# An antibody Fv against a Paenibacillus NIPSNAP domain protein

The binder covers parts of two helices, a strand and adjoining loops on a NIPSNAP domain-containing protein from Paenibacillus. This surface mixes hydrophobic side chains, charged groups and exposed backbone.

Target: MNKVFVEYRIDGEAREDYLQFMQSMGEGARFELYEGTDQPNLFVELWSGLDKEGYLRLKEERLNEETGPWAKLNGMVSGGKDKVHIWHFQKVR

Starting Fv: VH: QVQLVQSGAEVKKPGASVKVSCKASGYTFTTSSINWVRQAPGQGLEWIGWILINLDITKYNEKFKGRVTMTRDTSISTAYMELSRLRSDDTAVYYCATRNLTDGSSLQYWGQGTLVTVSS VL: DIQMTQSPSSLSASVGDRVTITCKASQNGLSYVAWFQQKPGKAPKALIYSDDKLQSGVPSRFSGSGSGTDFTLTISSLQPEDFATYYCQQSELGRATFGQGTKLEIK

Predicted complex (target, then binder):
């Protein structure tokens, strides 16, 4: 029913490292990963089946982890973690 | 054929350190993670942490933070786990494991285990 | 961190019985659930990945189901070689969190 979108742009030099990171970190995770067809290195994670509590927990992990994997991912993002956009969408139709 | 082979059993005194090795074969080691899991006698499975091999990124269970270090040597397809300041309750079988090749949702491939005994 | 609580902690059953083991996550997880079988002195063996998908080489009498926080491992017709300890595992963003285990004993 609800979806969470996580959007960011990856530094071009970090692209290969990012893809390997997501292959490893995304293992067993309940999201799909998309890249903009007209916007190279613009990525969207689409998380399905997350309610509001799941969304808030995902947001906390992605933006407030002080060290470890997500901090490393945020370092690959153009503009850093402030440019990691996370939205929770409710299905309208 | 994926295979993980671990170093042999160790007997240590409290306060010492132990370093367990895990040699991988039969898959692309550098694009994988290695997880470390332990099992105390008669107890369940306890995740210690993992290392992303290519990027040398680690994440540790908070219980072990400050006492555990995970490393790897990609030239010999080997991962290591070092646990310091050993206590008697660190006595356990230590396993390395890697995830299934389909989607990574299960720890499908396990080493044979390394018994670490900590006694005075 | 997500905690995985299994029930029951132990179970006695006869060959041919249908057995269910449940696993409850403390919150709606970001990752799929897997199930393992472990016999004494051996490393765990993967049975189910991705909530309900059978690992290669595992007999079809094993099945997984569930969603959200509630997951179930079912053995449709228990065989002598199925007496073991069973663990659920949630893989959350690389982490592996195990349930406490369920010991399945012969009656």
């Amino acid at each position: 029913m609800n979806k969470v979108f996580v959007e960011y742009r990856i530094d071009g030099e970090a692209r290969e490292d990012y893809l390997q990171f997501m292959q490893s970190m995304g293992e067993g995770a309940r999201f799909e990963l998309y890249e903009g067809t007209d916007q190279p290195n613009l990525f969207v994670e689409l998380w399905s089946g997350l309610d509001k509590e799941g969304y808030l927990r995902l947001k906390e992990e992605r933006l407030n982890e002080e060290t470890g994997p997500w901090a490393k991912l945020n370092g690959m993002v153009s503009g850093g973690k402030d440019k990691v956009h996370i939205w929770h969408f409710q299905k309208v139709r | 054929q994926v295979q993980l082979v671990q170093s042999g059993a160790e007997v240590k005194k409290p306060g010492a350190s132990v370093k367990v090795s895990c040699k991988a074969s039969g898959y692309t080691f550098t694009t994988s993670s290695i997880n470390w899991v332990r099992q105390a006698p008669g107890q369940g499975l306890e995740w210690i942490g993992w290392i992303l091999i290519n990027l040398d990124i680690t994440k540790y269970n908070e219980k072990f933070k400050g006492r555990v270090t995970m490393t790897r040597d990609t030239s010999i397809s080997t991962a290591y786990m070092e646990l310091s300041r050993l206590r008697s309750d660190d006595t356990a079988v230590y396993y390395c494991a890697t995830r299934n090749l389909t989607d990574g949702s299960s720890l499908q491939y396990w080493g044979q285990g390394t018994l670490v005994t900590v006694s005075s | 961190d997500i905690q995985m609580t299994q029930s029951p902690s132990s179970l006695s059953a006869s060959v041919g019985d249908r057995v269910t083991i449940t696993c409850k996550a403390s919150q709606n997880g970001l990752s799929y659930v897997a199930w393992f079988q472990q016999k004494p002195g051996k490393a765990p063996k993967a049975l189910i990945y991705s909530d309900d998908k059978l690992q290669s080489g595992v007999p079809s009498r094993f099945s997984g189901s569930g969603s959200g926080t509630d997951f179930t491992l079912t053995i449709s017709s228990l065989q002598p070689e199925d007496f073991a300890t069973y663990y659920c595992q949630q893989s959350e963003l690389g982490r592996a969190t195990f349930g406490q285990g369920t010991k399945l004993e012969i009656k």

All structures and changes in binding here are computed, and none is confirmed by measurement. Numbering runs sequentially along each chain. Each candidate modifies the incumbent, the best design so far, and is compared with it.

## Candidate 1

Heavy-chain glycine 104 to aspartate accompanies light-chain serine 31 to threonine. The glycine grazes target Glu27 and Gly28; the serine's backbone hydrogen-bonds to target Arg30.

Following these swaps, predicted binding is about as tight as the incumbent's. Threonine keeps the bond and adds packing on target Gly28 and Ala29, while aspartate only brushes the surface. Neither is retained.

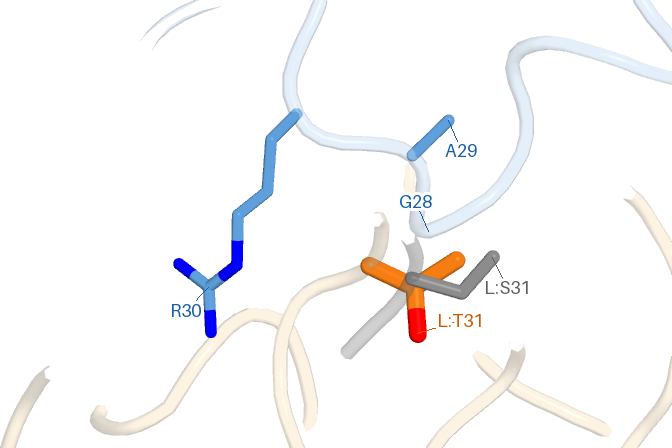
Light-chain serine 31 to threonine near target Gly28, Ala29 and Arg30, with the old side chain gray, the new orange and target residues blue. The close-ups each come from a single predicted structure, whose polar contacts are dashed; the text follows the consensus of the predictions, so the two can differ.

## Candidate 2

Heavy-chain threonine 31 to tyrosine joins light-chain tyrosine 32 to histidine. The threonine skims target Ser24. Tyr32 lies against target Gly28, Ala29 and Arg30, pairing its backbone with Gly28.

With these swaps, the modelled hold loosens greatly, and the incumbent stays. No reliable binding geometry emerges, so contacts cannot explain the loss.

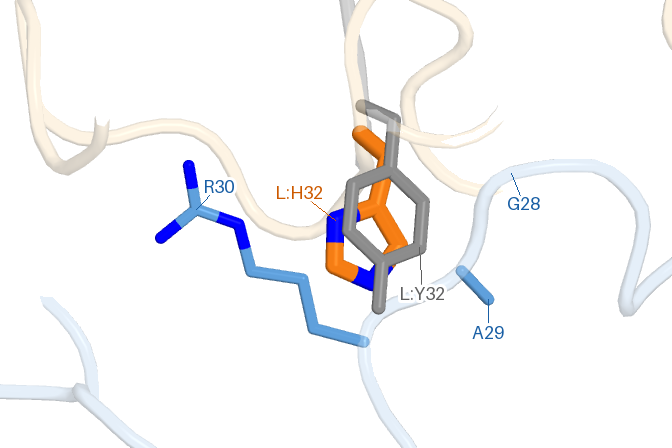
Light-chain tyrosine 32 to histidine, with target Gly28, Ala29 and Arg30.

## Candidate 3

Heavy-chain glycine 104 to asparagine comes with light-chain glycine 29 to asparagine. The glycines lightly touch target Glu27 and Gly28, and target Arg30, respectively.

The computed verdict is essentially no change, leaving the incumbent in place. Light-chain Asn29 gains a backbone bond to target Arg30, but light-chain Leu30 loses its packing on target Trp47, perhaps cancelling the benefit.

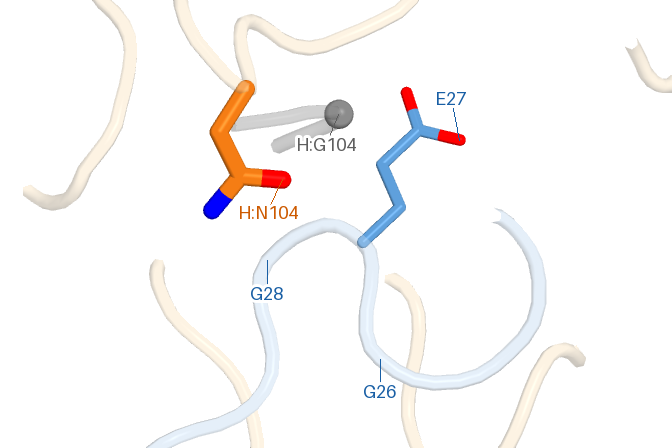
Heavy-chain glycine 104 to asparagine near target Gly26, Glu27 and Gly28, with the old binder laid onto the new pose.

## Candidate 4

Heavy-chain threonine 31 to asparagine and leucine 52 to isoleucine join light-chain serine 91 to glutamate. Leu52 rests on target Phe21 and Ser24; the other two are marginal contacts.

Predicted binding roughly matches the incumbent's, which stands. Isoleucine preserves the packing. Heavy-chain Arg99 loses its salt bridge to target Glu27, suggesting that this pairing is dispensable.

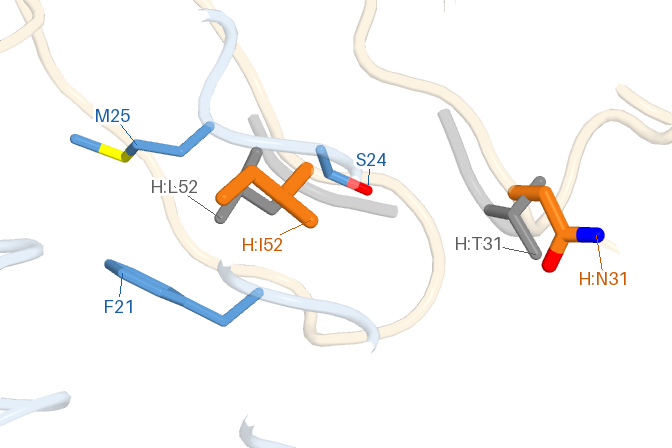
Heavy-chain leucine 52 to isoleucine and threonine 31 to asparagine, with target Phe21, Ser24 and Met25.

## Candidate 5

The heavy-chain swaps are arginine 99 to leucine and glycine 104 to lysine. The arginine packs and forms a salt bridge with target Glu27, which the glycine grazes.

The modelled hold is about unchanged, and neither swap is kept. Both new residues lie against Glu27, and lysine also reaches target Gln23. Packing may substitute for the charge pair.

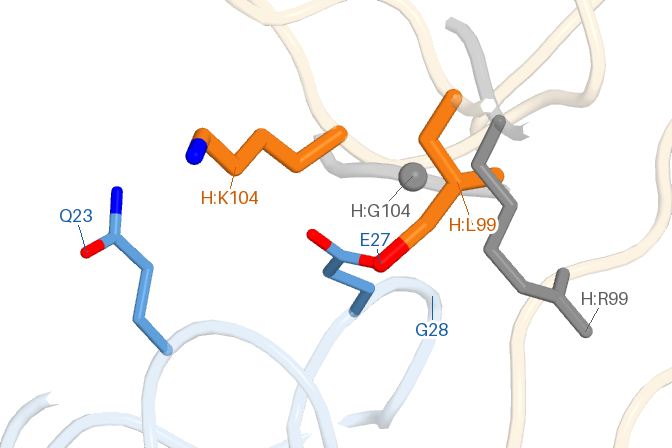
Heavy-chain arginine 99 to leucine and glycine 104 to lysine, with target Gln23, Glu27 and Gly28.

## Candidate 6

Heavy-chain asparagine 54 to glycine accompanies light-chain tyrosine 32 to threonine. The asparagine hydrogen-bonds to target Gln20; the tyrosine covers the target's Gly28 to Arg30 loop.

The predicted verdict is improvement, making this the incumbent. Threonine keeps the backbone pairing with Gly28 and adds a side-chain bond to that residue's backbone. This may outweigh the lost Gln20 bond, though the swaps' effects are not separated.

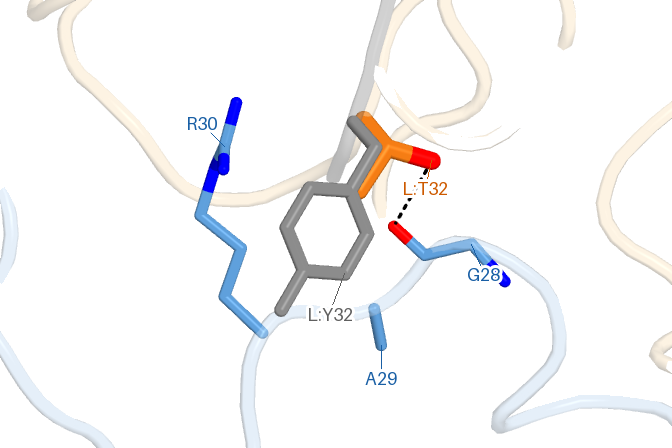
Light-chain tyrosine 32 to threonine, with target Gly28, Ala29 and Arg30.

## Candidate 7

The light-chain swaps are threonine 32 to glutamate and leucine 93 to alanine. Threonine bonds to target Gly28, and leucine packs against target Glu61 and Trp70.

Following them, the Fv is expected to bind far less tightly, so both are dropped. Glutamate loses the side-chain bond, and alanine barely reaches its neighbours. Either loss could contribute.

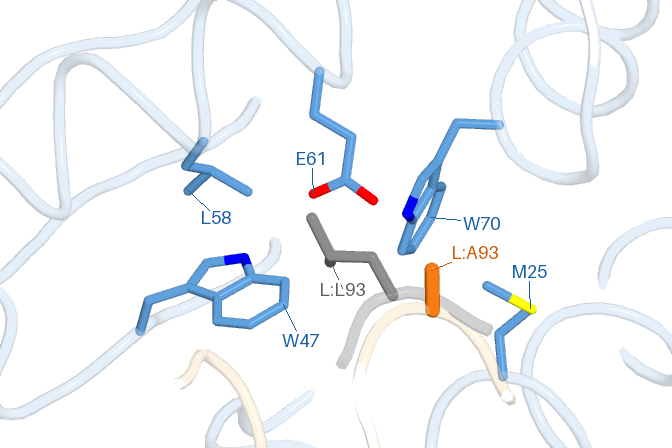
Light-chain leucine 93 to alanine, with target Met25, Trp47, Leu58, Glu61 and Trp70.

## Candidate 8

Heavy-chain isoleucine 57 to methionine joins light-chain glutamate 92 to aspartate. Isoleucine nestles against target Phe21, Pro69 and Lys72; glutamate forms a salt bridge with target Arg57.

The computed hold loosens, and the incumbent stands. Aspartate keeps the bridge, but methionine loses Pro69, hinting that a branched side chain fits better.

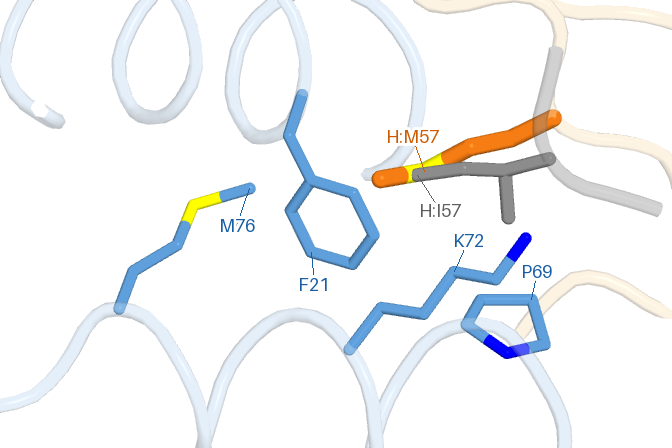
Heavy-chain isoleucine 57 to methionine, with target Phe21, Pro69, Lys72 and Met76.

## Candidate 9

Heavy-chain glycine 104 to aspartate accompanies light-chain threonine 32 to phenylalanine and glutamate 92 to aspartate. The old residues respectively skim target Glu27, bond to Gly28 and pair with Arg57.

The predicted verdict is impairment, and none is kept. Phenylalanine covers the loop but cannot make threonine's side-chain bond, and light-chain Leu93 slips off target Trp70. Both losses plausibly matter.

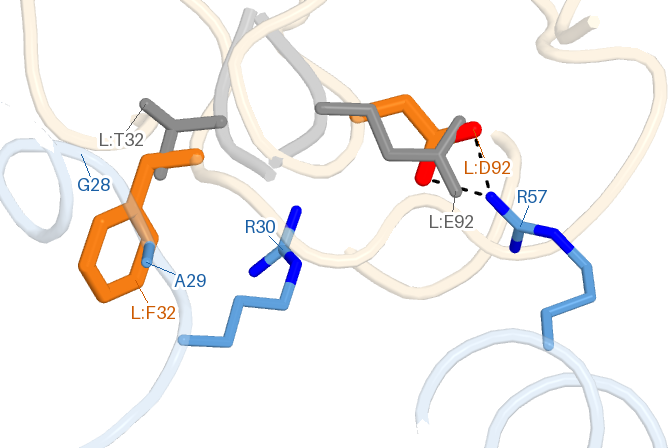
Light-chain threonine 32 to phenylalanine and glutamate 92 to aspartate, with target Gly28, Ala29, Arg30 and Arg57.

## Candidate 10

The light-chain swaps are leucine 30 to tyrosine, threonine 32 to methionine and glutamate 92 to aspartate. Leucine packs on target Trp47, Leu50 and Leu58 and pairs backbones with target Arg30. The others engage target Gly28 and Arg57.

This Fv is predicted to bind far more tightly and becomes the incumbent. Tyrosine keeps Trp47 and Leu50 while hydrogen-bonding to the backbone of target Gly54. Methionine lies on Gly28 and Arg30, and light-chain Asp1 joins Asp92 at Arg57. A ring anchored by its hydroxyl is an attractive explanation, but credit is shared.

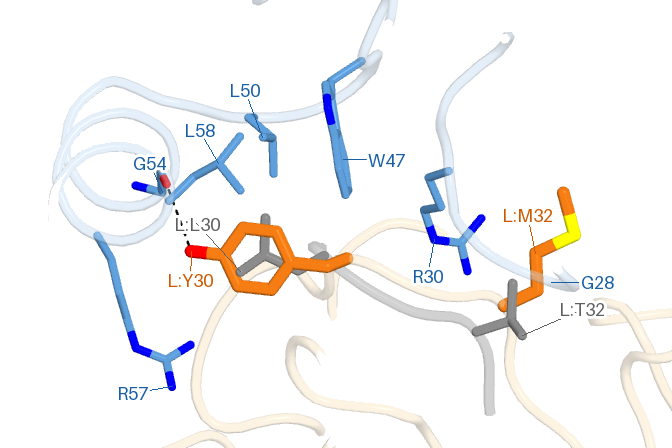
Light-chain leucine 30 to tyrosine and threonine 32 to methionine, with target Gly28, Arg30, Trp47, Leu50 and Gly54.

## Candidate 11

Heavy-chain glycine 104 to arginine joins light-chain glycine 29 to alanine. The first grazes target Glu27, the second target Arg30 and Leu50.

The modelled hold loosens sharply, and the incumbent stays. Arginine packs on target Gln23 and Glu27, but heavy-chain Arg99 leaves target Ser24 and light-chain Asp1 loses its bridge. Replacing flexible glycines may shift the loops, though the cause is unclear.

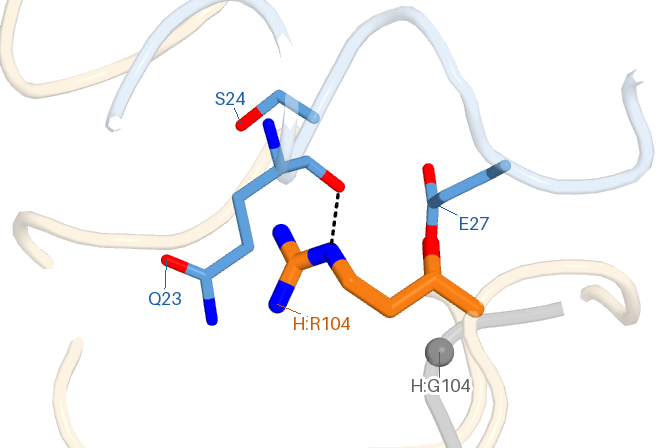
Heavy-chain glycine 104 to arginine, with target Gln23, Ser24 and Glu27.

## Candidate 12

The light-chain swaps are tyrosine 30 to isoleucine and arginine 95 to leucine. Tyrosine spans target Trp47, Leu50 and Gly54; arginine pairs with target Glu61, close to the like-charged Arg57.

The computed verdict is severe impairment, so both are discarded. Isoleucine keeps only Leu50, and leucine makes no lasting contact. Losing hydrogen bonds, packing and a salt bridge together probably explains it.

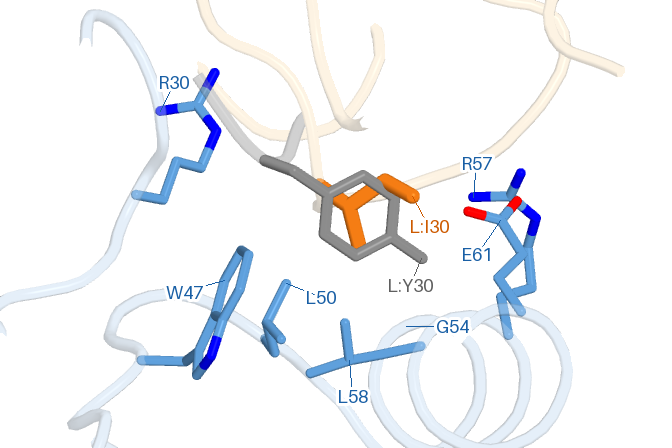
Light-chain tyrosine 30 to isoleucine, with target Arg30, Trp47, Leu50 and Gly54.

## Candidate 13

Heavy-chain serine 33 to asparagine accompanies light-chain alanine 96 to methionine. Neither old residue touches the target consistently.

Predicted binding tightens, and both pass into the incumbent. The longer asparagine hydrogen-bonds to target Ser24, a likely source of the gain. Methionine makes no stable contact but could act indirectly.

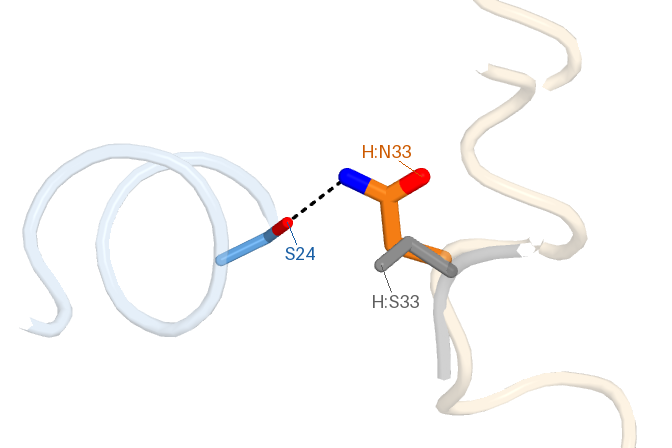
Heavy-chain serine 33 to asparagine, with target Ser24.

## Candidate 14

The light-chain swaps are tyrosine 30 to phenylalanine and methionine 32 to glutamate. Tyrosine bonds to target Gly54, and methionine rests on target Gly28 and Arg30.

The expected hold loosens greatly, and the incumbent remains. Phenylalanine packs broadly but lacks the hydroxyl, while glutamate forms no salt bridge with Arg30. Heavy-chain Asn33 also loses its bond, so the hydroxyl alone cannot be blamed.

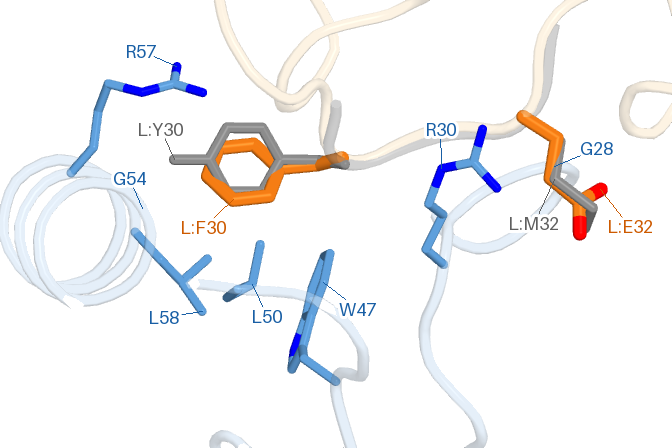
Light-chain tyrosine 30 to phenylalanine and methionine 32 to glutamate, with target Gly28, Arg30, Trp47, Leu50 and Gly54.

## Candidate 15

Heavy-chain isoleucine 57 to phenylalanine joins light-chain methionine 32 to glutamate. Isoleucine touches target Phe21, Pro69 and Lys72; methionine covers target Gly28 and Arg30.

The predicted verdict is marked impairment, and neither is kept. Phenylalanine misses Pro69, as methionine did at this position. Glutamate again finds no charge pairing, so it may pay for shedding water without compensation.

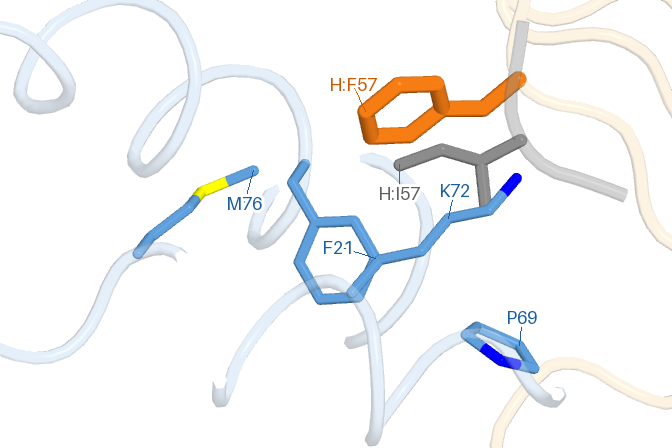
Heavy-chain isoleucine 57 to phenylalanine, with target Phe21, Pro69, Lys72 and Met76.

## Candidate 16

The light-chain swaps are asparagine 28 to threonine, tyrosine 30 to arginine and valine 33 to isoleucine. Tyrosine reaches target Gly54; the others brush target Gly49 and Arg30, respectively.

Modelled binding is far weaker than the incumbent's, which stands. Arginine pairs with target Glu61 but loses Gly54 and sits near the positive target Arg57, probably a poor exchange. The other two remain peripheral.

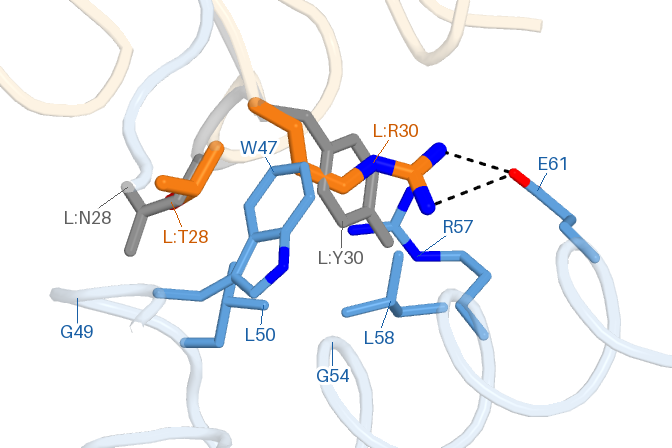
Light-chain tyrosine 30 to arginine and asparagine 28 to threonine, with target Trp47, Gly49, Gly54, Arg57 and Glu61.

## Candidate 17

Light-chain tyrosine 30 to leucine and methionine 32 to tyrosine restore the starting residues. The outgoing pair contacts target Trp47, Leu50 and Gly54, and target Gly28 and Arg30, respectively.

The computed hold loosens greatly, and the incumbent stays. Both backbone pairings survive, but leucine misses Trp47 and Gly54. Since light-chain Asp92 remains, this supports the joint importance of Tyr30 and Met32.

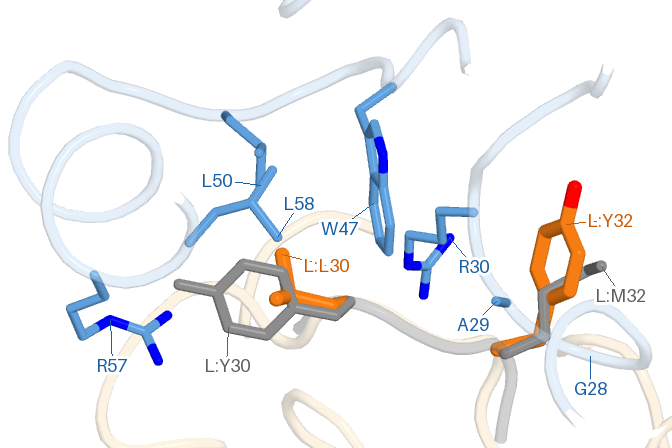
Light-chain tyrosine 30 to leucine and methionine 32 to tyrosine, with target Gly28, Arg30, Trp47 and Leu50.

## What the target wants

Candidate 13 is the best overall, with a confidently modelled interface and predicted binding far tighter than the start. It carries heavy-chain Asn33 and Gly54 and light-chain Tyr30, Met32, Asp92 and Met96.

Final Fv: VH: QVQLVQSGAEVKKPGASVKVSCKASGYTFTTSNINWVRQAPGQGLEWIGWILIGLDITKYNEKFKGRVTMTRDTSISTAYMELSRLRSDDTAVYYCATRNLTDGSSLQYWGQGTLVTVSS VL: DIQMTQSPSSLSASVGDRVTITCKASQNGYSMVAWFQQKPGKAPKALIYSDDKLQSGVPSRFSGSGSGTDFTLTISSLQPEDFATYYCQQSDLGRMTFGQGTKLEIK

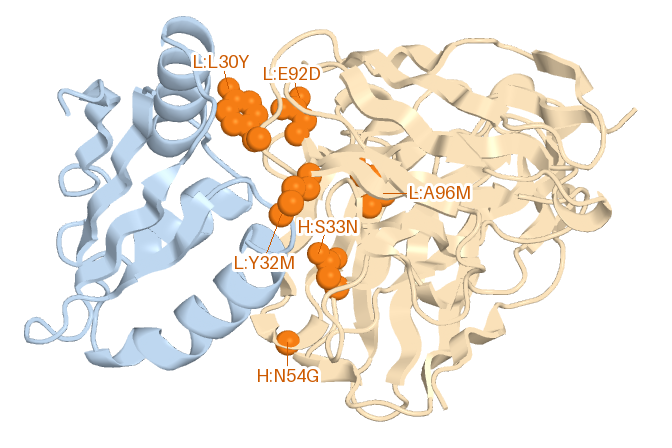
The final complex, with the target pale blue, the binder pale orange and side chains that differ from the start as orange spheres.

The predictions favor light-chain Tyr30, packing on target Trp47 and Leu50 and bonding to Gly54, beside an uncharged, nonaromatic residue such as methionine at 32. Both positions pair backbones with the target loop. Light-chain Leu93 supplies hydrophobic bulk, while acidic light-chain residues meet target Arg30 and Arg57, and light-chain Arg95 meets Glu61.

Heavy-chain Ile57 suits target Phe21 and Pro69, supported by hydrophobic heavy-chain residues 50, 52 and 55. Heavy-chain Asn33 offers target Ser24 a polar partner. Swaps at heavy-chain 99 and 104 bring no predicted gain.

Because swaps come in groups, the cautions are inferences: the predictions disfavor glutamate at light-chain 32, replacing light-chain Tyr30, trimming light-chain Leu93, and heavy-chain 57 side chains that abandon target Pro69.